The binder covers a surface of the plasmid stabilization system protein from Cyanophyceae where an exposed strand runs beside two helices. Hydrophobic side chains lie between these elements, with an acidic patch alongside. The design is a 66-residue minibinder that meets this surface with a strand and a helix of its own.

Target sequence: MAKNIVFTPEAEDDSDQGYFWYESKKIGLGREFLTAVDACLQRISRNPRIYQTIYKDYRRAVVRRFPYSILYEETTTEVIVYAVFNSRQDPDKWRDRLQ

Starting binder sequence: DVDDLFEVDDNADGGESRLRIKDPRLFVLYMEFRIALRQYARRQGITVSNREVAEAFKAFLRALNA

A model of the two together, with the target as the first chain:
């Protein structure tokens, strides 16, 4: 069964920022970005272990169509999203959030 | 019940509230609601917290069931 998705406030802000960035490039592209993030979240929710760990118990999923990744951790009951980050421009942005 | 679909939890360590999405269909709807609400508040000179946005979204969902 699919696990609940939990967002940190920083991950919500990341998604907000990505939306505005793409919407500023083309009307409607911000929604396409959110839809791509959502599709990635659905894959994680159904099978949280599909992506290998990159550091301790944290995993990185790749968002399709956009140069973004989702940093997350599976707990017994939930999937916790710590970051939605541009993996080309800011590949290590998430490290400060894991302390 | 809306709390079965969407929840805002206070962080046990005293940090900012976390958003729990129990119904996976709600992510895009929530983010668009959040974006619209924050833009409207900004035009009115009002700052809204993450918790206030989430609680407003829950009220919005309840209204849709009415």
């Amino acid at each position: 069964m699919a696990k609940n998705i939990v967002f940190t406030p920083e991950a919500e802000d990341d998604s907000d920022q990505g939306y505005f960035w793409y919407e500023s490039k083309k009307i409607g592209l911000g929604r396409e970005f959110l839809t791509a993030v959502d599709a990635c979240l659905q894959r994680i929710s159904r099978n949280p272990r599909i992506y290998q760990t990159i550091y301790k118990d944290y995993r990185r999923a790749v968002v399709r169509r956009f140069p973004y990744s989702i940093l997350y951790e599976e707990t017994t009951t939930e999937v916790i999203v710590y970051a939605v980050f541009n993996s080309r421009q800011d590949p290590d942005k998430w490290r400060d959030r894991l302390q | 019940d809306v709390d079965d679909l969407f929840e805002v939890d206070d962080n046990a360590d005293g940090g900012e509230s976390r958003l729990r999405i129990k119904d996976p269909r709600l992510f895009v709807l929530y983010m668009e609601f959040r974006i619209a609400l924050r833009q409207y508040a900004r035009r009115q000179g009002i700052t809204v917290s993450n918790r206030e946005v989430a609680e407003a979204f829950k009220a919005f969902l309840r209204a849709l069931n009415a």

All structures and effects on binding described here are computed, and none has been tested in the laboratory. Mutations are always in the binder, and each variant is compared with the working design, the best one up to that point.

## Tyr30Phe

What happens when Tyr30Phe removes the hydroxyl that hydrogen-bonds the binder's first helix to target Glu12? The modelled interaction gets much weaker. Phe30 has no lasting contact with the target, and binder Phe27 and Val28 lose some packing too. Since the ring is retained, the hydroxyl's bond to the carboxylate probably helps seat the helix.

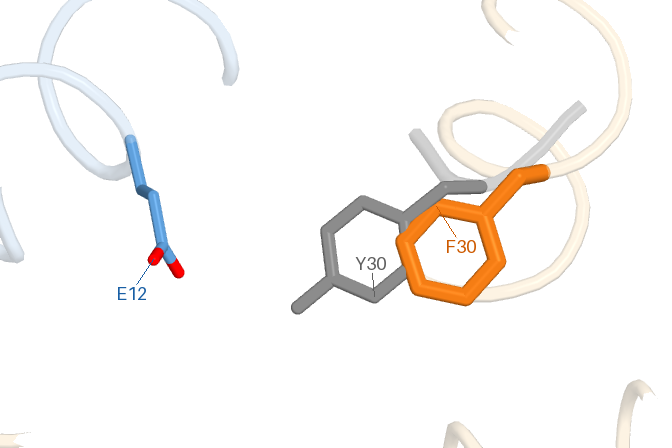
Tyr30Phe is shown near target Glu12, with the old side chain in gray, the new one in orange and target residues in blue. In every panel, a dashed line is a polar contact in that particular model; the text goes by what most predictions agree on, which may be fewer bonds.

## Glu32Gln

Does the charge matter at helix residue Glu32, which lies against target Arg31 and forms a salt bridge with it? With Glu32Gln, predicted binding is about the same. The neutral amide only grazes target Tyr19, Arg31 and Leu34, so the salt bridge seems to contribute little.

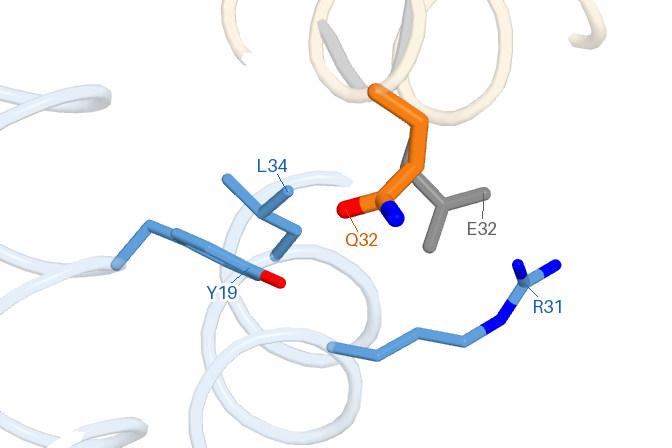
Glu32Gln is shown with target Tyr19, Arg31 and Leu34.

## Gln39Asn

What does Gln39Asn do by shortening a helix side chain that rests on target Phe20? The modelled interaction hardly changes. Asn39 only just reaches the ring, which suggests that this peripheral contact is dispensable.

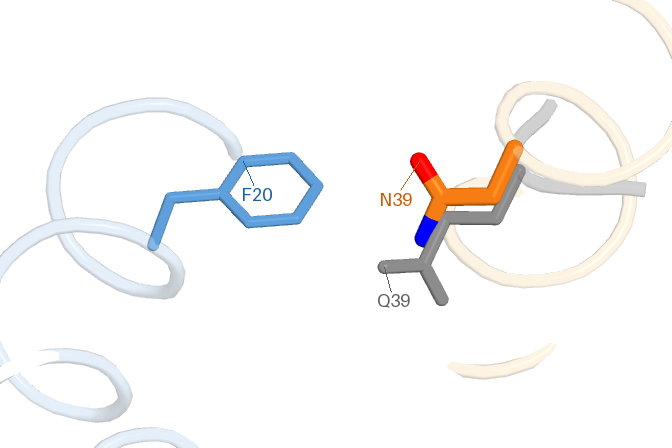
Gln39Asn is shown beside target Phe20.

## Leu5Val/Glu16Arg/Leu19Phe

How does Leu5Val/Glu16Arg/Leu19Phe fare? In the binder's loops, Leu5 is clear of the target and Glu16 lies on target Pro9. Strand residue Leu19 pairs its backbone with target Phe7 and packs against target Glu12.

The variant is a far poorer predicted binder. Arg16 gains a salt bridge to target Glu10, and Phe19 keeps the old contacts while adding packing on target Phe7, but binder Arg38 loses its salt bridges to target Asp13 and Asp16. The larger ring may disturb the fit, though no single mutation can be blamed.

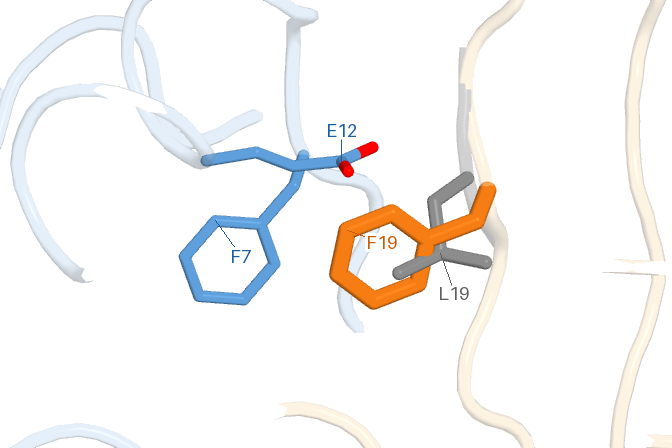
Leu19Phe is shown with target Phe7 and Glu12.

## Arg34Lys

Can lysine stand in for helix residue Arg34, which packs on target Glu12 and forms salt bridges with target Glu12, Asp13 and Asp16? Arg34Lys makes the modelled interaction weaker. Lys34 no longer reaches target Asp13, and binder Arg38 loses its own salt bridges. Arginine's broad guanidinium group probably spans the clustered carboxylates better than lysine's compact amine.

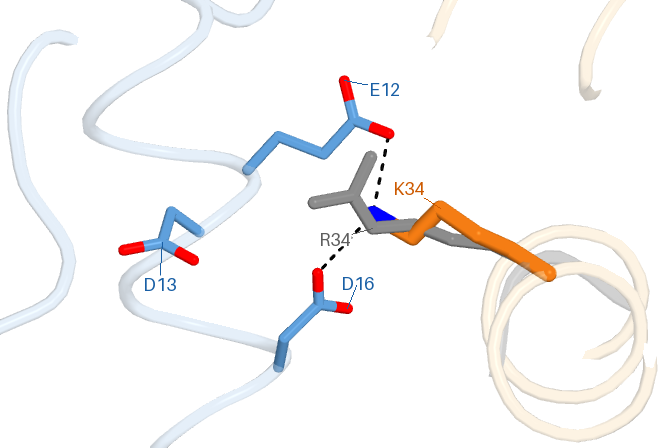
Arg34Lys is shown with target Glu12, Asp13 and Asp16.

## Asp13Pro

What comes of Asp13Pro, at a binder loop position with no regular target contact? The variant is a better predicted binder and becomes the working design. Pro13 also stays clear of the target, while binder Tyr30 now packs against target Glu12. Proline may stiffen the loop, or losing a negative charge may help near an acidic surface, but direct contacts do not explain the gain.

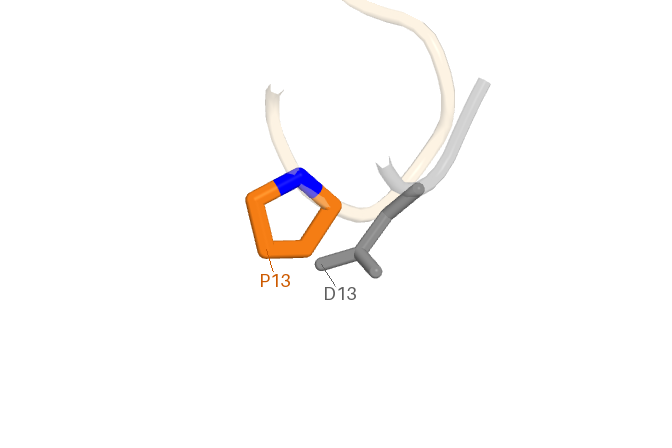
Asp13Pro is shown with no target residue close enough to draw.

## Ile21Lys/Arg38Gln/Gln39Ser

How does the binder respond to Ile21Lys/Arg38Gln/Gln39Ser? Strand residue Ile21 makes a backbone hydrogen bond with target Ile5 and packs on target Phe7. In the helix, Arg38 forms salt bridges with target Asp13 and Asp16, and Gln39 rests on target Phe20.

The modelled interaction becomes much weaker, and the binder shifts position. Lys21 loses the strand pairing and merely brushes target Ala2 and Asn4, Gln38 loses contact, and Ser39 still meets target Phe20. A charge at hydrophobic position 21 is a plausible cause, though it is not tested alone.

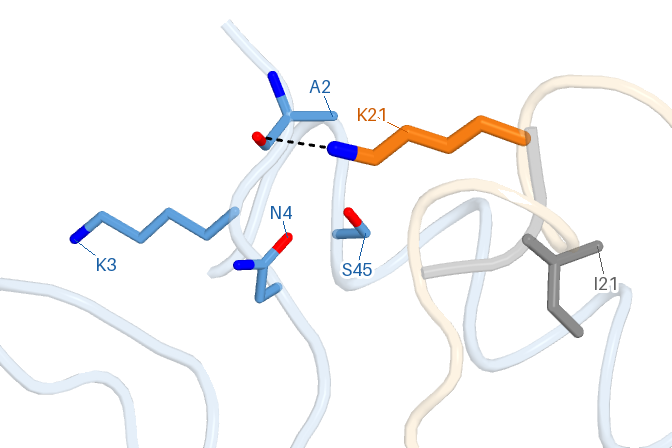
Ile21Lys is shown with target Ala2, Lys3, Asn4 and Ser45, with the old binder laid onto the new pose.

## Arg25Ser

Does Arg25Ser matter, in a binder loop where the arginine has no lasting target contact? Predicted binding stays essentially level. Ser25 makes no such contact either, so neither length nor charge appears important here.

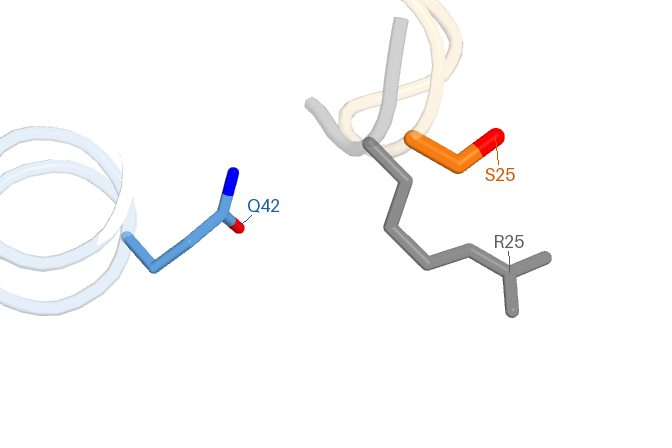
Arg25Ser is shown near target Gln42.

## Glu16Phe/Ile21Ser/Ile35Leu

What is the effect of Glu16Phe/Ile21Ser/Ile35Leu? Loop residue Glu16 lies on target Pro9, close to the like charge of target Glu10. Ile21 joins the strand to target Ile5 and Phe7, and helix residue Ile35 packs on target Tyr19 and Phe20.

The result is a much poorer predicted binder. Phe16 spreads over target Val6, Thr8 and Pro9, and Leu35 adds target Asp16 to the old contacts, but both Ser21 and binder Leu19 lose their backbone pairing. Small, polar serine may fail to hold the strand in place, though the other mutations could contribute.

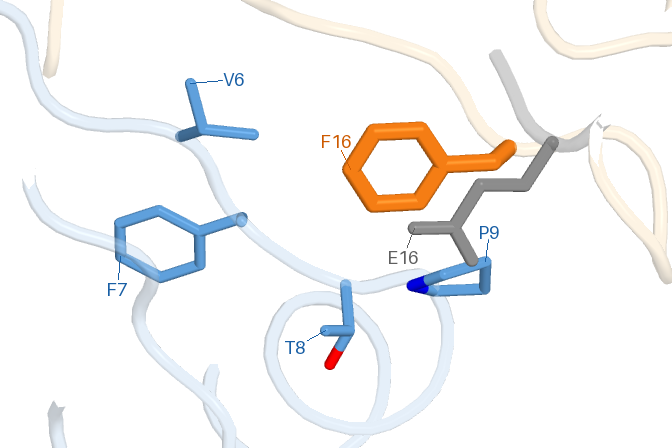
Glu16Phe is shown with target Val6, Phe7, Thr8 and Pro9, with the old binder laid onto the new pose.

## Asn11Ser/Ile21Leu/Tyr40Glu

What does Asn11Ser/Ile21Leu/Tyr40Glu change? Binder Asn11 and Tyr40 sit off the interface, while Ile21 pairs with target Ile5 and packs on target Phe7.

The modelled interaction is about as strong as before. Leu21 preserves both contacts, and Ser11 and Glu40 remain off the target. Set beside the lysine and serine variants, this suggests that position 21 needs hydrophobic bulk more than isoleucine's exact shape.

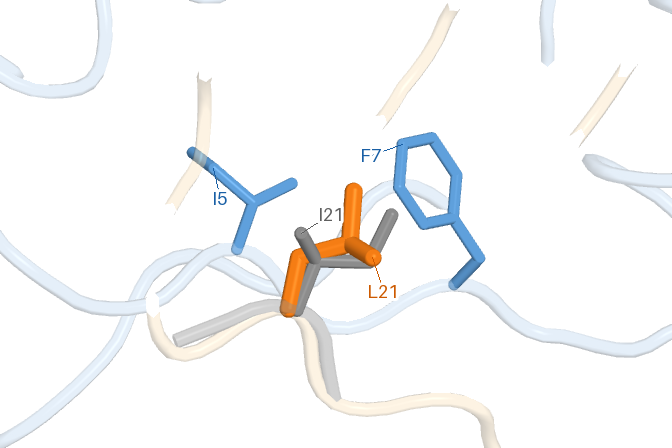
Ile21Leu is shown with target Ile5 and Phe7.

## Arg20Asn/Lys22Phe/Tyr30Ser

Where does Arg20Asn/Lys22Phe/Tyr30Ser lead? Strand residue Arg20 lies across target Asn4 and Val6 and forms a salt bridge with target Glu78. Loop residue Lys22 touches target Asn4, and Tyr30 packs against and hydrogen-bonds to target Glu12.

This is a far poorer predicted binder, with no reliable placement on the target from which to read new contacts. Losing Tyr30 fits the earlier phenylalanine result, but the mutations' separate shares are unknown.

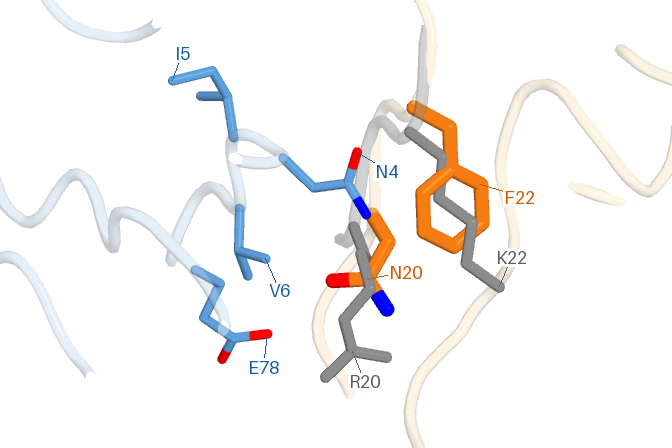
Arg20Asn and Lys22Phe are shown with target Asn4, Ile5, Val6 and Glu78.

## Arg42Ala

What if Arg42Ala trims a binder helix residue that has no steady contact with the target? Predicted binding barely moves. Ala42 is also clear of the interface, and alanine suits a helix, so the change probably disturbs little.

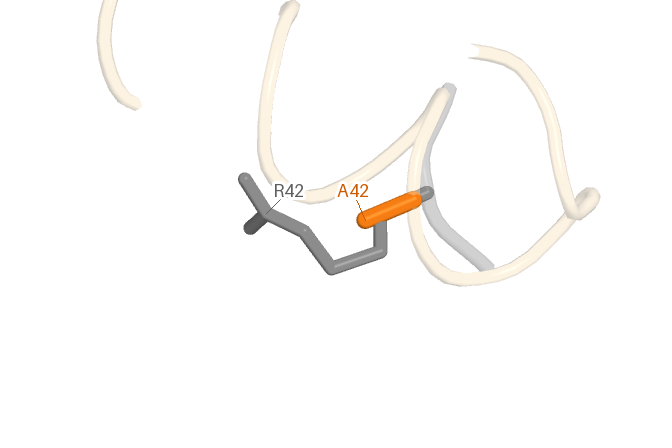
Arg42Ala is shown with no target residue near enough to draw.

## Pro24Ile

What does Pro24Ile do in the loop before the binder's first helix, where proline only skims target Asp38 and Gln42? The modelled interaction is neither clearly stronger nor clearly weaker. Ile24 does pack on target Ile5, Leu41 and Gln42, but that benefit may be offset by the loss of proline's rigidity.

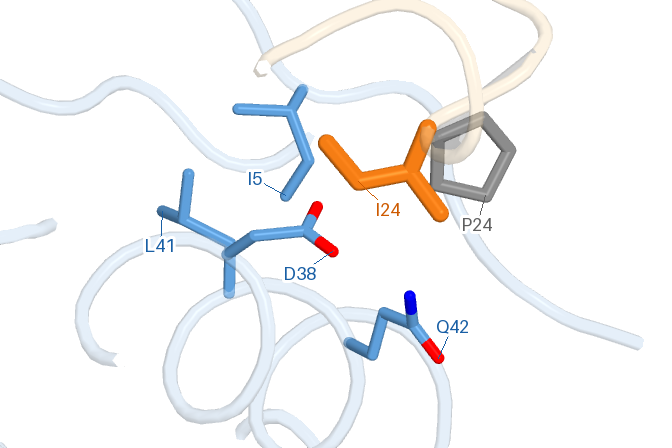
Pro24Ile is shown with target Ile5, Asp38, Leu41 and Gln42.

## Ser17Glu/Arg20Lys/Pro24Tyr

How does Ser17Glu/Arg20Lys/Pro24Tyr turn out? In the loops, Ser17 grazes target Pro9 and Pro24 grazes target Asp38 and Gln42. Arg20 packs on target Asn4 and Val6 and pairs with the charge of target Glu78.

The modelled interaction gets much weaker. Glu17 and Lys20 keep the old contacts, while Tyr24 hydrogen-bonds to the backbone of target Lys3 and Ile5 and packs on target Ile5 and Ser45. Binder Glu16, Lys22 and Val28 lose packing, however. The bulky tyrosine may pry its neighbours away, but the cause is not isolated.

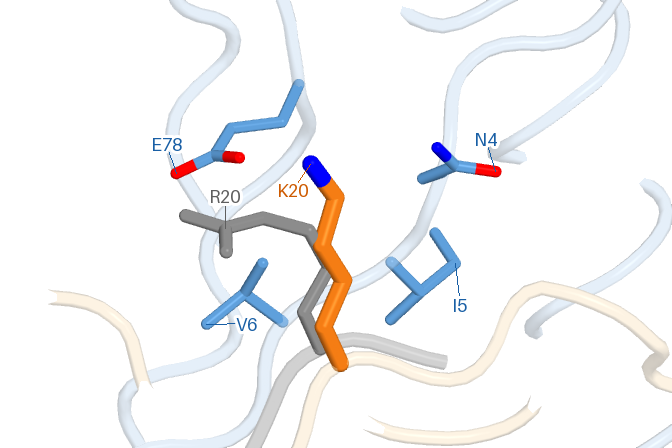
Arg20Lys is shown with target Asn4, Ile5, Val6 and Glu78.

## Val8Ile/Arg42Ala/Val53Thr

What follows from Val8Ile/Arg42Ala/Val53Thr, which alters the binder's first strand and both helices at positions without lasting target contacts? The modelled interaction gets stronger, and this variant becomes the working design, retaining Pro13.

None of the new side chains engages the target, and binder Arg38 even loses its salt bridge to target Asp16, so the contacts do not account for the gain. Arg42Ala alone made little difference, which points to the other mutations or the combination, perhaps acting through the binder's fold.

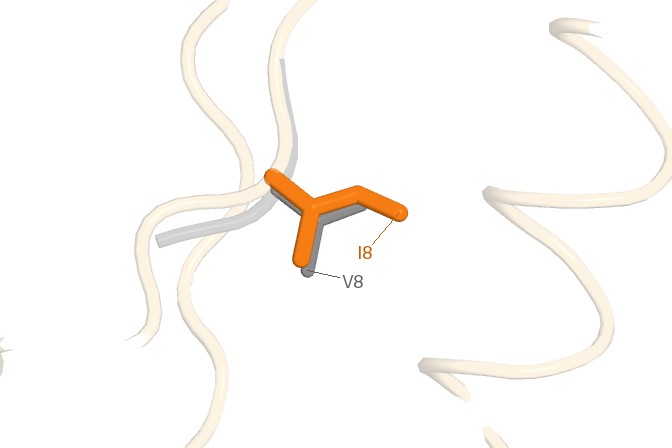
Val8Ile is shown with no target residue within drawing distance.

## Phe27Leu

What happens with Phe27Leu, at a helix position whose ring nestles among target Phe7, Leu34, Val37, Asp38 and Leu41? The variant is a much poorer predicted binder. Leu27 keeps target Phe7 and Asp38 but loses the other contacts, and binder Arg34 lets go of target Asp13. Leucine is hydrophobic but probably too small to fill this pocket.

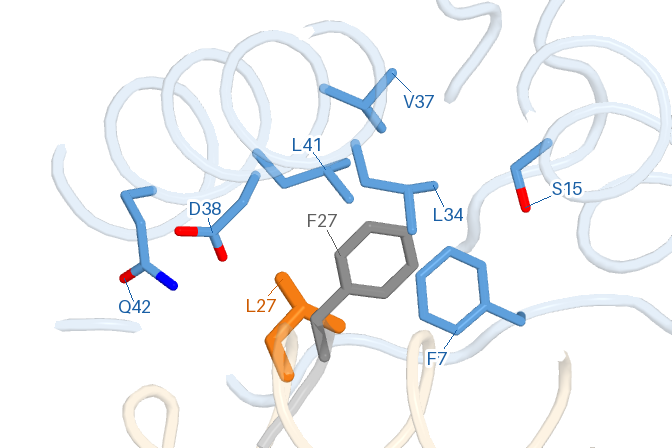
Phe27Leu is shown with target Phe7, Leu34, Val37, Asp38 and Leu41.

## Pro24Ile in the current background

Does Pro24Ile behave differently in the updated working design, where proline still only brushes target Asp38 and Gln42? Predicted binding is again about unchanged. Ile24 packs on target Ile5, Leu41 and Gln42 as before, supporting the view that this extra contact brings no net benefit.

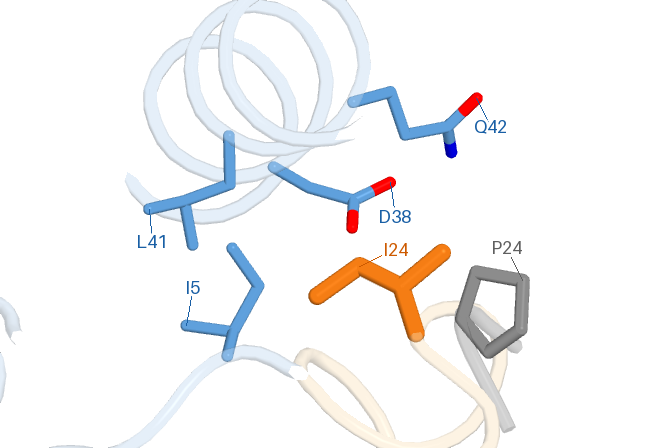
Pro24Ile is shown beside target Ile5, Asp38, Leu41 and Gln42.

## Gln44Asn

Is there any effect from Gln44Asn, which shortens a binder helix side chain lying away from the interface? The modelled interaction holds roughly steady. Asn44 also stays off the target, and swapping one amide for another probably changes little there.

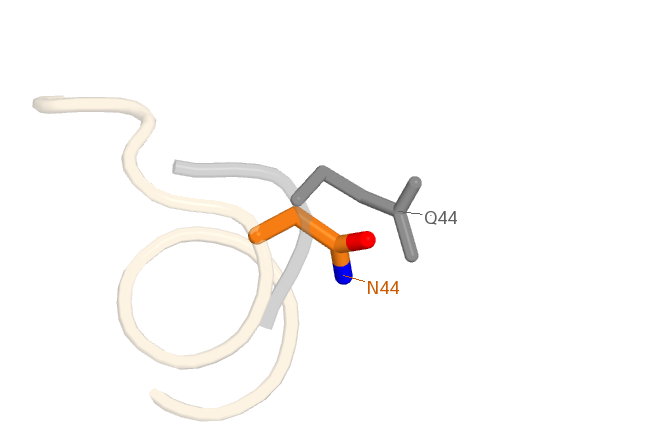
Gln44Asn is shown with no target residue close enough to include.

## Arg18Pro/Lys22Ile/Phe27Trp

What does Arg18Pro/Lys22Ile/Phe27Trp bring? Strand residue Arg18 lies on target Val6 and Thr8, Lys22 touches target Asn4, and Phe27 occupies the pocket between target Phe7 and the helix carrying target Leu34 and Leu41.

The modelled interaction is far weaker. Pro18 keeps only target Val6, Ile22 still meets target Asn4, and Trp27 retains the pocket contacts while adding target Ser15. Proline may distort the strand, or tryptophan may crowd the pocket, and this variant cannot separate the two.

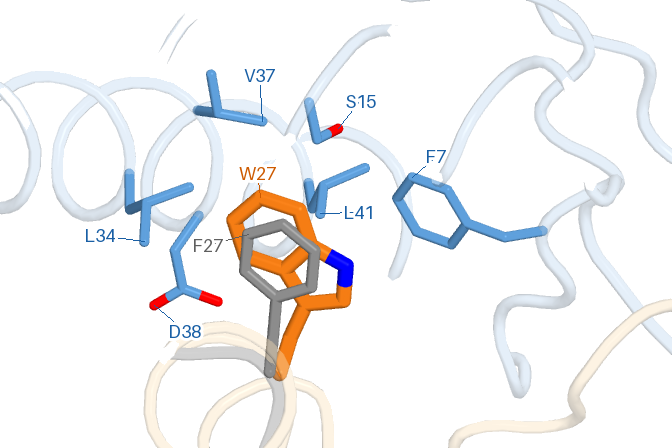
Phe27Trp is shown with target Phe7, Ser15, Leu34, Val37, Asp38 and Leu41.

## The resulting design

The best design overall carries Val8Ile/Asp13Pro/Arg42Ala/Val53Thr. It is a better predicted binder than the starting design, and its interface is modelled with confidence.

Final binder sequence: DVDDLFEIDDNAPGGESRLRIKDPRLFVLYMEFRIALRQYAARQGITVSNRETAEAFKAFLRALNA

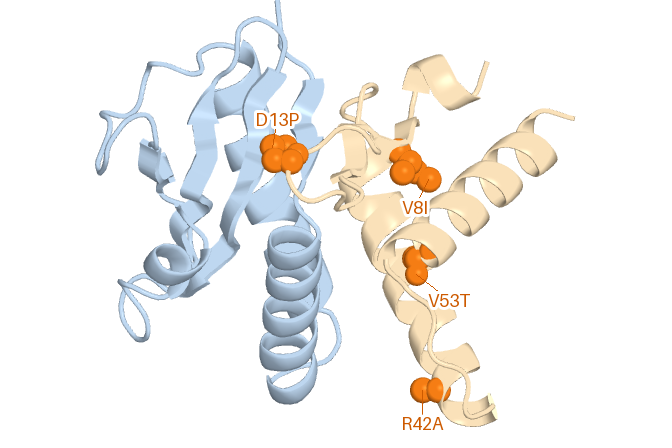
The whole final complex is shown with the target in pale blue, the binder in pale orange and side chains that differ from the start as orange spheres.

## What the target asks of a binder

The predictions favor a binder strand whose residues 19 and 21 pair with the backbone of target Phe7 and Ile5, with isoleucine or leucine at 21. On the binder's helix, they favor phenylalanine at 27 to fill the hydrophobic pocket, tyrosine at 30 to hydrogen-bond with target Glu12, and arginine at 34 to span target Glu12, Asp13 and Asp16. Binder Met31 and Ile35 add packing, though neither is tested alone.

Binder positions 25, 32, 39, 42 and 44 tolerate the changes tried singly, and 24 accepts isoleucine. The predicted gains come from positions off the interface, while added contacts alone are no guarantee of improvement. The predictions argue against shrinking binder Phe27, removing the Tyr30 hydroxyl or replacing Arg34 with lysine. Less certainly, since these mutations come in combinations, they also disfavor a polar residue at 21 and proline within the pairing strand.